Researcher: A loop methionine stands out at this site on the biopolymer transport protein ExbB, ringed by side chains from our nanobody binder.

The target sequence is MQNTSLGLDMLWGQADAVTRGVALMLLVMSLASWYVIADKLIRLAVSRLRTPRLLAAFWAAPTLNDGLRQLNAEPSYSALTHAGVSAASQHREALDSGMNPPPFSEWLSRALRQATLVVGARLQGGMAILATVGSSAPFVGLLGTVWGIYHALMKIGLTGDASIDKVAGPVGETLIMTALGLAVAIPATLAYNLLVRTNKQTLAQLGKFAFELHDLLVIGARAAPMGQAPLRAATAQARAEYA

The starting binder is QVQLQESGGGLVQAGGSLRLSCAASGNTGFRLEEGWYRQAPGKERELVASISLDGRTNYADSVKGRFTISRDNAKNTVYLQMNSLKPEDTAVYYCAARVLRYDSRRGRLPPPYDYWGQGTQVTVSS

A model of the two together, with the target as the first chain:
Amino acid sequence: MQNTSLGLDMLWGQADAVTRGVALMLLVMSLASWYVIADKLIRLAVSRLRTPRLLAAFWAAPTLNDGLRQLNAEPSYSALTHAGVSAASQHREALDSGMNPPPFSEWLSRALRQATLVVGARLQGGMAILATVGSSAPFVGLLGTVWGIYHALMKIGLTGDASIDKVAGPVGETLIMTALGLAVAIPATLAYNLLVRTNKQTLAQLGKFAFELHDLLVIGARAAPMGQAPLRAATAQARAEYA
Amino acid sequence: QVQLQESGGGLVQAGGSLRLSCAASGNTGFRLEEGWYRQAPGKERELVASISLDGRTNYADSVKGRFTISRDNAKNTVYLQMNSLKPEDTAVYYCAARVLRYDSRRGRLPPPYDYWGQGTQVTVSS
């Protein structure tokens, strides 16, 4: 005798090829969505635990090279800082070569904005899977139910037996397909909405860091005698230019 | 607070060499500029050499080619190598650092603060 378990075993054992295909598609969609959810939530949790400590260590460092080493475990902030340092080096080389590059503040702002866009694109990785699963999985489940009911009614039409006890069992069993579609879709949708919000928060924090890094590098590029007060005015001007 | 301690000064004959050291201790932050200033008797304090956050050096015209500034980040120490010393180089040499310390409570970058050492005498005899 075959398996006596109810539910998924019964669905699989008695299902035609279309119903099996829908069930496998829902399984694949579930596995893909949970992989993305797990990956994103682990990265989020690690980031929330590490980022405050790493930023504190960055700002306590005496040089940019030491600060970059402190950010090594946080790829987004490390990439942004590398972009800022590289842009500053390139601007200095242009000035030393006798070229007439744009003002340093403007040059640096463009480089940091570009790096922020690149980091934003990385944060979007895998989000399409969650959106697709969340929007499509209920309809995939519905397709399975509609097909199963259609197939049951065609069998009744061929055999001429329209009794309710012949229909209720197969119909009840196919309703599991819609339940599976919803069970796959709900976690994907909830995770997608949460991750959209947390990605916006991460980009806002990166923007704040980019603004502070811009001020640091602008102040560090000026050759002003120590003990003069104009540094405060230059910092305010740099922030106004950056915003 | 950052504390700067100079060492290596003293008496040397003209044409000689001397190496000044400036060790930094205490709470740290980005060292936007570190350098050496000097003040001869009856004169104002002047920049001798500086090294910026990105490693660029700047020298006074009177010492170019003779003095070299360097930094050892592992020891938090800035060196001034003084070669071909002249009697007019006689002064009190001060170590200085412009330090930016981030304060998360403010939510923005504070203005940097200048720290000075106590000075070390360099005397060049003729």

Modeller: That is the target's Met226, numbering sequentially along each chain rather than by an antibody scheme. The binder also covers a helical patch of the target around Trp59, Leu216 and Ile219. Every structure and outcome here is a prediction, not a measurement.

Researcher: The first trial changes the binder's Leu32 to Phe and Leu100 to Gln. Should this variant bind worse than the start?

Modeller: Yes, far worse, by prediction. Leu32 rests against the target's Ile219, which Leu100 only grazes. The variant cannot be placed reliably, so either the added bulk or the added polarity could be responsible.

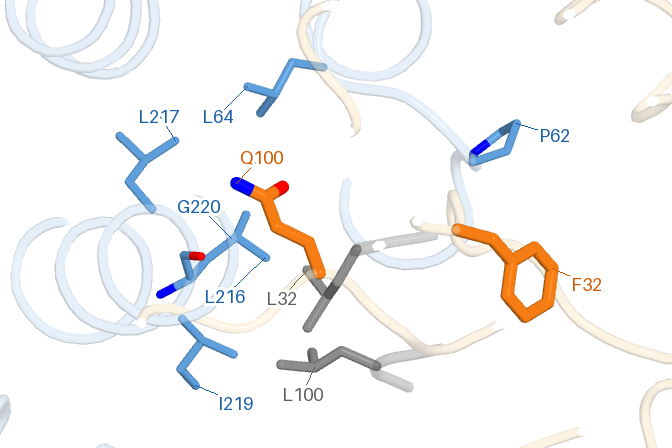
Leu32 to Phe and Leu100 to Gln, old side chains gray and new orange, with target residues including Leu216 and Ile219 in blue. Only one of the repeated predictions is pictured each time, with dashes for its possible hydrogen bonds; some don't hold up in repeat predictions, and the text doesn't count them.

Researcher: Is Arg56 to Glu with Tyr102 to Asp worth pursuing?

Modeller: No, predicted binding is far worse, with no dependable arrangement. Glu might relieve the repulsion between Arg56 and the target's Arg92. However, Tyr102 lies against the target's Trp59 and hydrogen-bonds to its Lys208 and Glu212. Asp removes the ring and puts acid near acid, plausibly outweighing any relief.

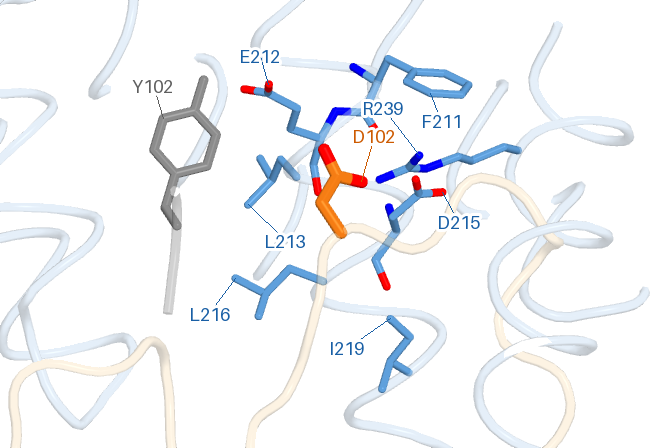
Tyr102 to Asp near the target's Glu212 and Asp215.

Researcher: Does Leu32 to Asp with Arg98 to Gln reduce binding?

Modeller: Yes, modelled binding drops sharply, and the new contacts are uncertain. Asp would bring charge against the target's hydrophobic Ile219, while Gln may lose Arg98's hold on the target's Pro225 backbone and Met226.

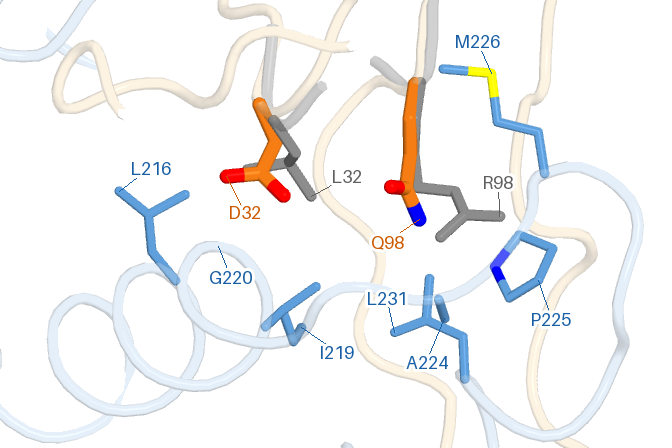
Leu32 to Asp and Arg98 to Gln near the target's Ile219, Pro225 and Met226.

Researcher: How should Glu33 to Phe with Arg98 to Lys affect complex formation?

Modeller: It is predicted to be favoured, and both edits carry forward. Glu33 contacts the target's Met226; Phe33 also covers Pro225, which the binder's Leu47 now meets too. Lys98 stays against Met226 but lacks arginine's hydrogen bond to Pro225. A ring plausibly suits this nonpolar stretch better than an acid, though neither edit is tested alone.

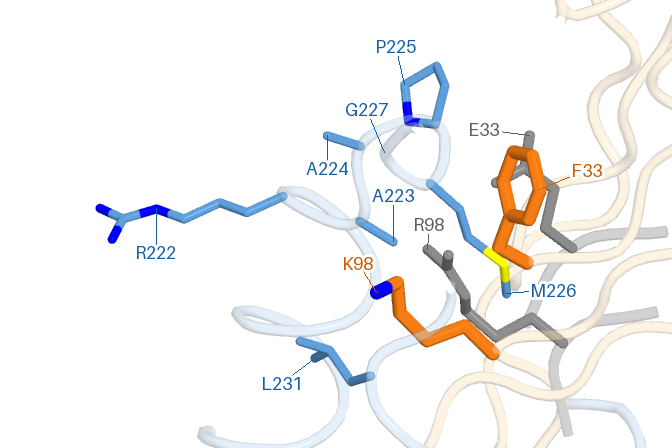
Glu33 to Phe and Arg98 to Lys beside the target's Pro225 and Met226.

Researcher: After Ala97 to Tyr and Leu109 to Arg, will the target be bound less tightly?

Modeller: Yes, much less tightly in the prediction, which finds no convincing fit. Ala97 only brushes the target's Met226, whereas Leu109 nestles among its Trp59, Glu212, Asp215 and Leu216. Despite those acids, that spot may need a hydrophobic side chain; tyrosine could also crowd position 97.

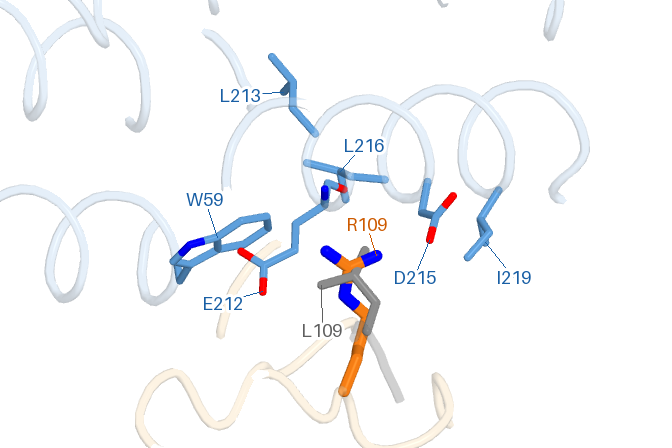
Leu109 to Arg among the target's Trp59, Glu212, Asp215 and Leu216.

Researcher: Should Tyr102 to Phe with Leu109 to Arg bind worse than the best design so far?

Modeller: Yes, it is expected to bind far worse, again without a reliable placement. Phe lacks the hydroxyl that bonds to the target's Glu212. Arg109 is common to both losses, making it a suspect without isolating it.

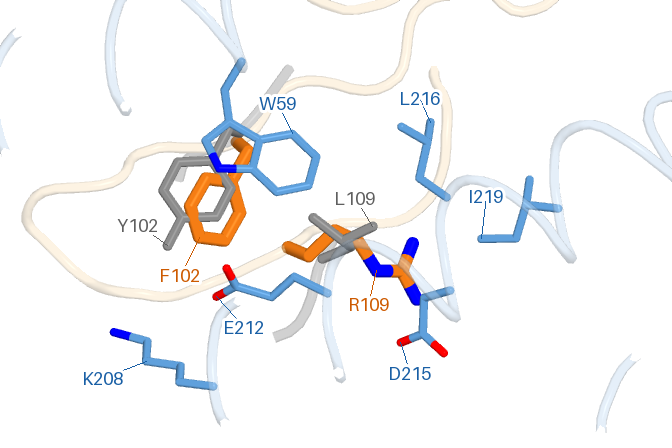
Tyr102 to Phe and Leu109 to Arg near the target's Trp59 and Glu212.

Researcher: Is Phe33 to Ile with Arg108 to Leu worth taking further?

Modeller: No, computed binding is far worse, and the binder's position is unclear. Ile may not cover the target's Pro225 and Met226 as the ring does. Arg108 only skims the target's Phe211 and Glu212, but losing its charge could matter too.

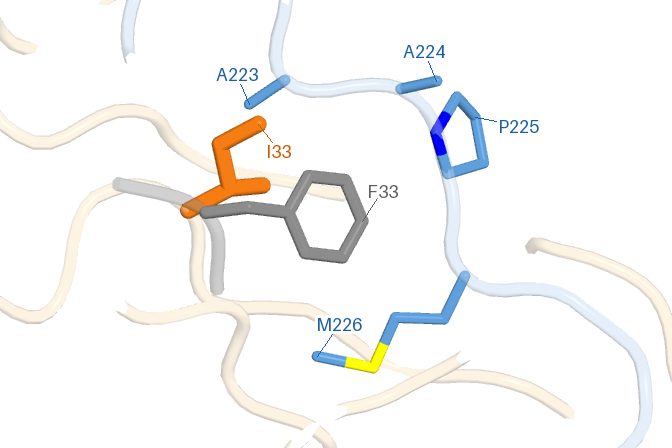
Phe33 to Ile beside the target's Pro225 and Met226.

Researcher: Does Leu32 to Phe with Tyr115 to Val weaken binding?

Modeller: Yes, predicted binding falls steeply. Phe32 keeps the target's Ile219 and adds Gly220, but the binder shifts and its Leu53 leaves the target's Leu64. Position 115 hardly reaches the target's Met226 either way, so I suspect the ring at 32 is too bulky.

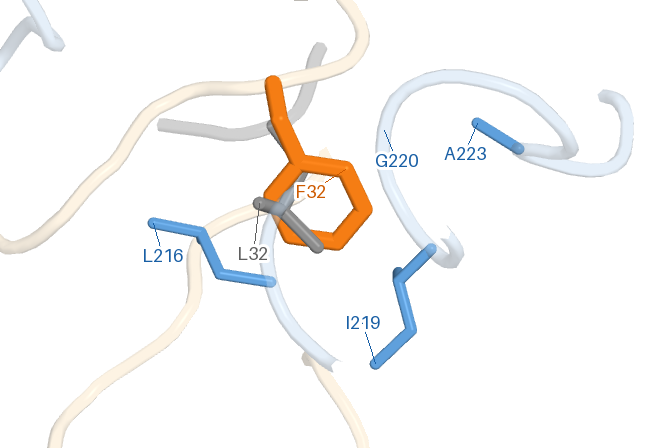
Leu32 to Phe beside the target's Ile219 and Gly220.

Researcher: What do Leu32 to Phe and Ala97 to Pro do to complex formation?

Modeller: It is predicted to be strongly disfavoured, with no trustworthy structure. Phe32 may again crowd the target's Ile219, while proline could distort the backbone at the base of the binder's CDR3 loop.

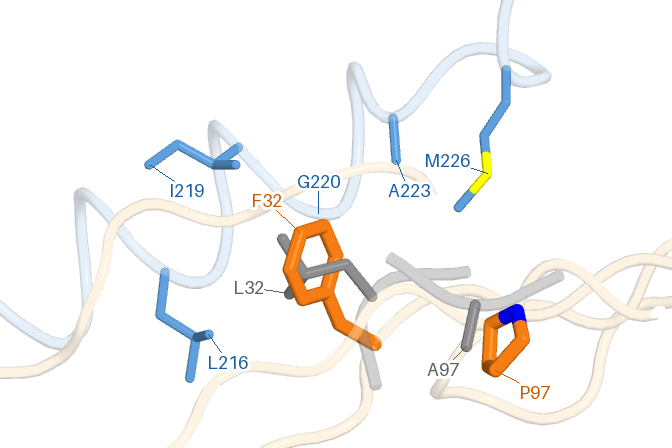
Leu32 to Phe and Ala97 to Pro near the target's Ile219 and Met226.

Researcher: With Gly29 to Trp and Arg31 to Tyr, is the target held less tightly?

Modeller: Yes, far less tightly as modelled, and no clear binding mode emerges. In the binder's CDR1 loop, Gly29 skirts the target's Trp59 through Pro62, and Arg31 shares a backbone hydrogen bond with Pro62. Large rings may obstruct that close approach.

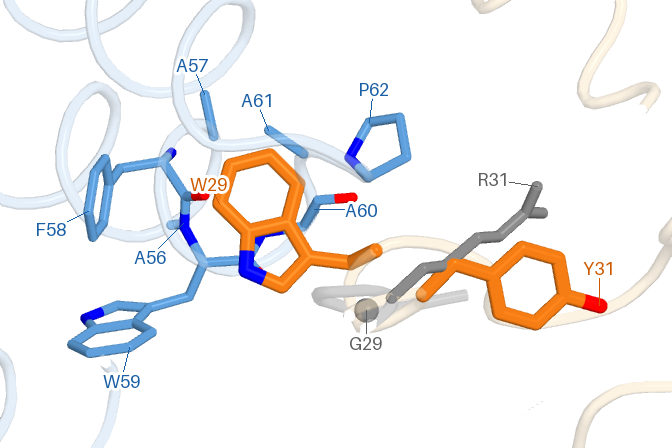
Gly29 to Trp and Arg31 to Tyr along the target's Trp59 through Pro62.

Researcher: Should Gly29 to Ile with Leu53 to Met bind worse than the best design so far?

Modeller: Yes, it is predicted to bind worse. Met53, in CDR2, keeps the target's Leu216 and Gly220 but trades Leu64 for Leu217. Ile29 makes only glancing contact, and the binder's Arg31 stops leaning on the target's Pro62. Either loss could contribute.

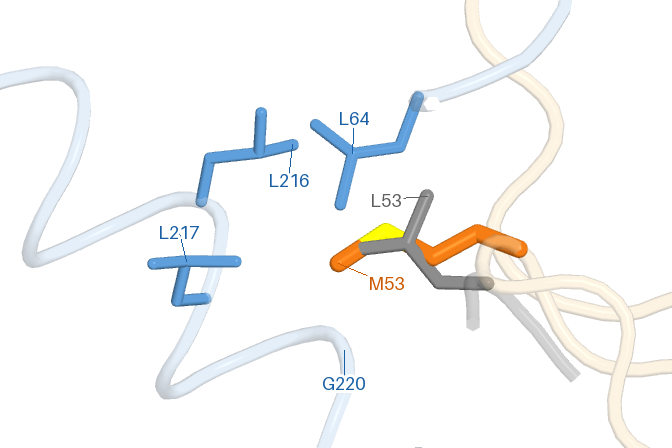
Leu53 to Met among the target's Leu64, Leu216 and Leu217.

Researcher: Is Leu32 to Val with Asp114 to Glu worth pursuing?

Modeller: Yes, predicted binding improves, and both edits are kept. The smaller Val32 still meets the target's Ile219. Glu114 stays on the target's Met226 and regains a hydrogen bond to the Gly227 backbone that Asp114 makes in the starting design. The binder's Lys98 now bonds to the target's Ala224 and Pro225 backbone, although binder residues Arg31 and Leu47 lose some packing. Glutamate's reach may help, but the edits cannot be separated.

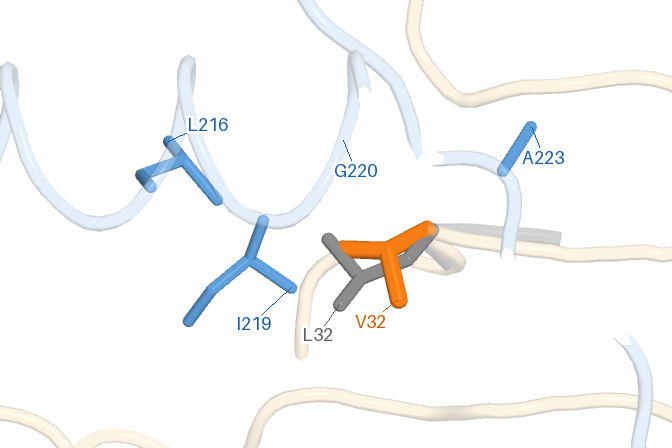
Leu32 to Val beside the target's Leu216 and Ile219.

Researcher: Does Phe30 to Trp with Leu53 to Phe reduce binding?

Modeller: Yes, a reduction is expected. Trp30 keeps most of Phe30's neighbours but hydrogen-bonds to the target's backbone at Trp59 instead of Ala61, and Phe53 adds the target's Leu217. The binder shifts and gains contacts elsewhere, yet its Lys98 loses the bond to the target's Pro225 and its Leu109 leaves the target's Glu212. The larger rings may unsettle the fit.

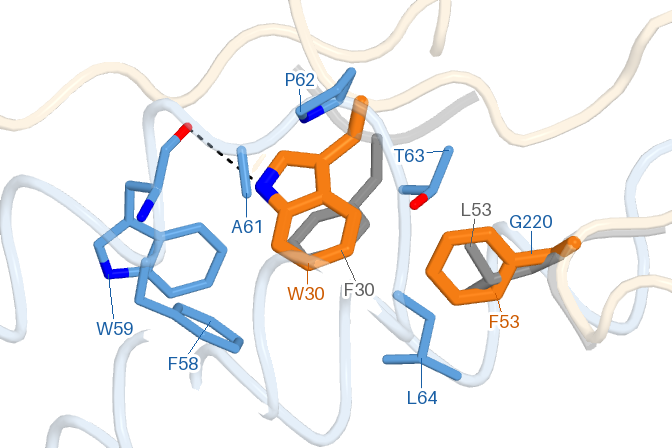
Phe30 to Trp and Leu53 to Phe near the target's Trp59 and Leu64.

Researcher: How should Thr28 to Ile with Pro112 to Ala affect complex formation?

Modeller: It is predicted to be heavily disfavoured. Position 28 remains peripheral, and Ala112 loses proline's faint touch on the target's Ile219. Elsewhere, the binder's Phe30 loses its bond to the target's Ala61, and its Phe33 and Lys98 release the target's Pro225. The edited residues' own contacts don't explain so large an effect.

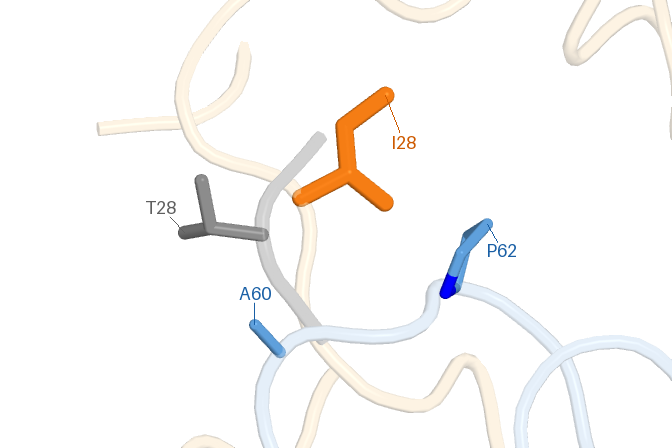
Thr28 to Ile beside the target's Ala60 and Pro62.

Researcher: Which design is best overall?

Modeller: The one combining Leu32 to Val, Glu33 to Phe, Arg98 to Lys and Asp114 to Glu. It is predicted to bind far better than the start, with moderate confidence in its interface.

Its sequence is QVQLQESGGGLVQAGGSLRLSCAASGNTGFRVFEGWYRQAPGKERELVASISLDGRTNYADSVKGRFTISRDNAKNTVYLQMNSLKPEDTAVYYCAAKVLRYDSRRGRLPPPYEYWGQGTQVTVSS

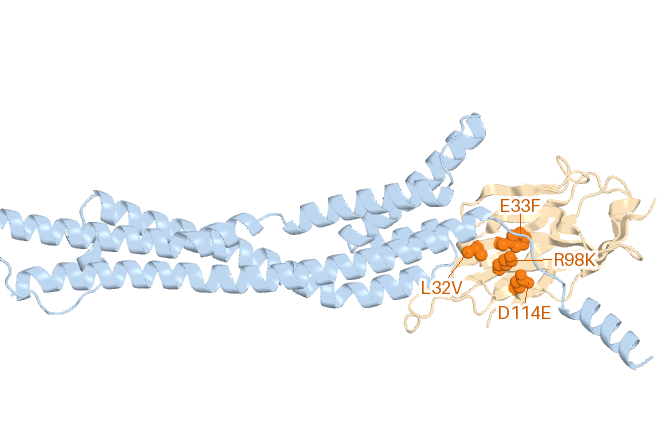
The whole final complex, target pale blue and binder pale orange, with changed side chains as orange spheres.

Researcher: What does this target want from a binder?

Modeller: The predictions favour surrounding the target's Met226 with the binder's aromatic Phe33, Tyr37 and Trp116, while the long, polar Lys98 and Glu114 bond to that loop's backbone. On the helical patch, they favour the binder's Phe30 ring, modest aliphatic side chains at 32, 53 and 109, and Tyr102 with its hydroxyl facing the target's Glu212. The binder's acidic Asp54 pairs with the target's Arg92. Because edits come in pairs, the cautions are tentative: avoid extra bulk at binder positions 29, 30, 32 and 53, and charge at 32, 102 and 109.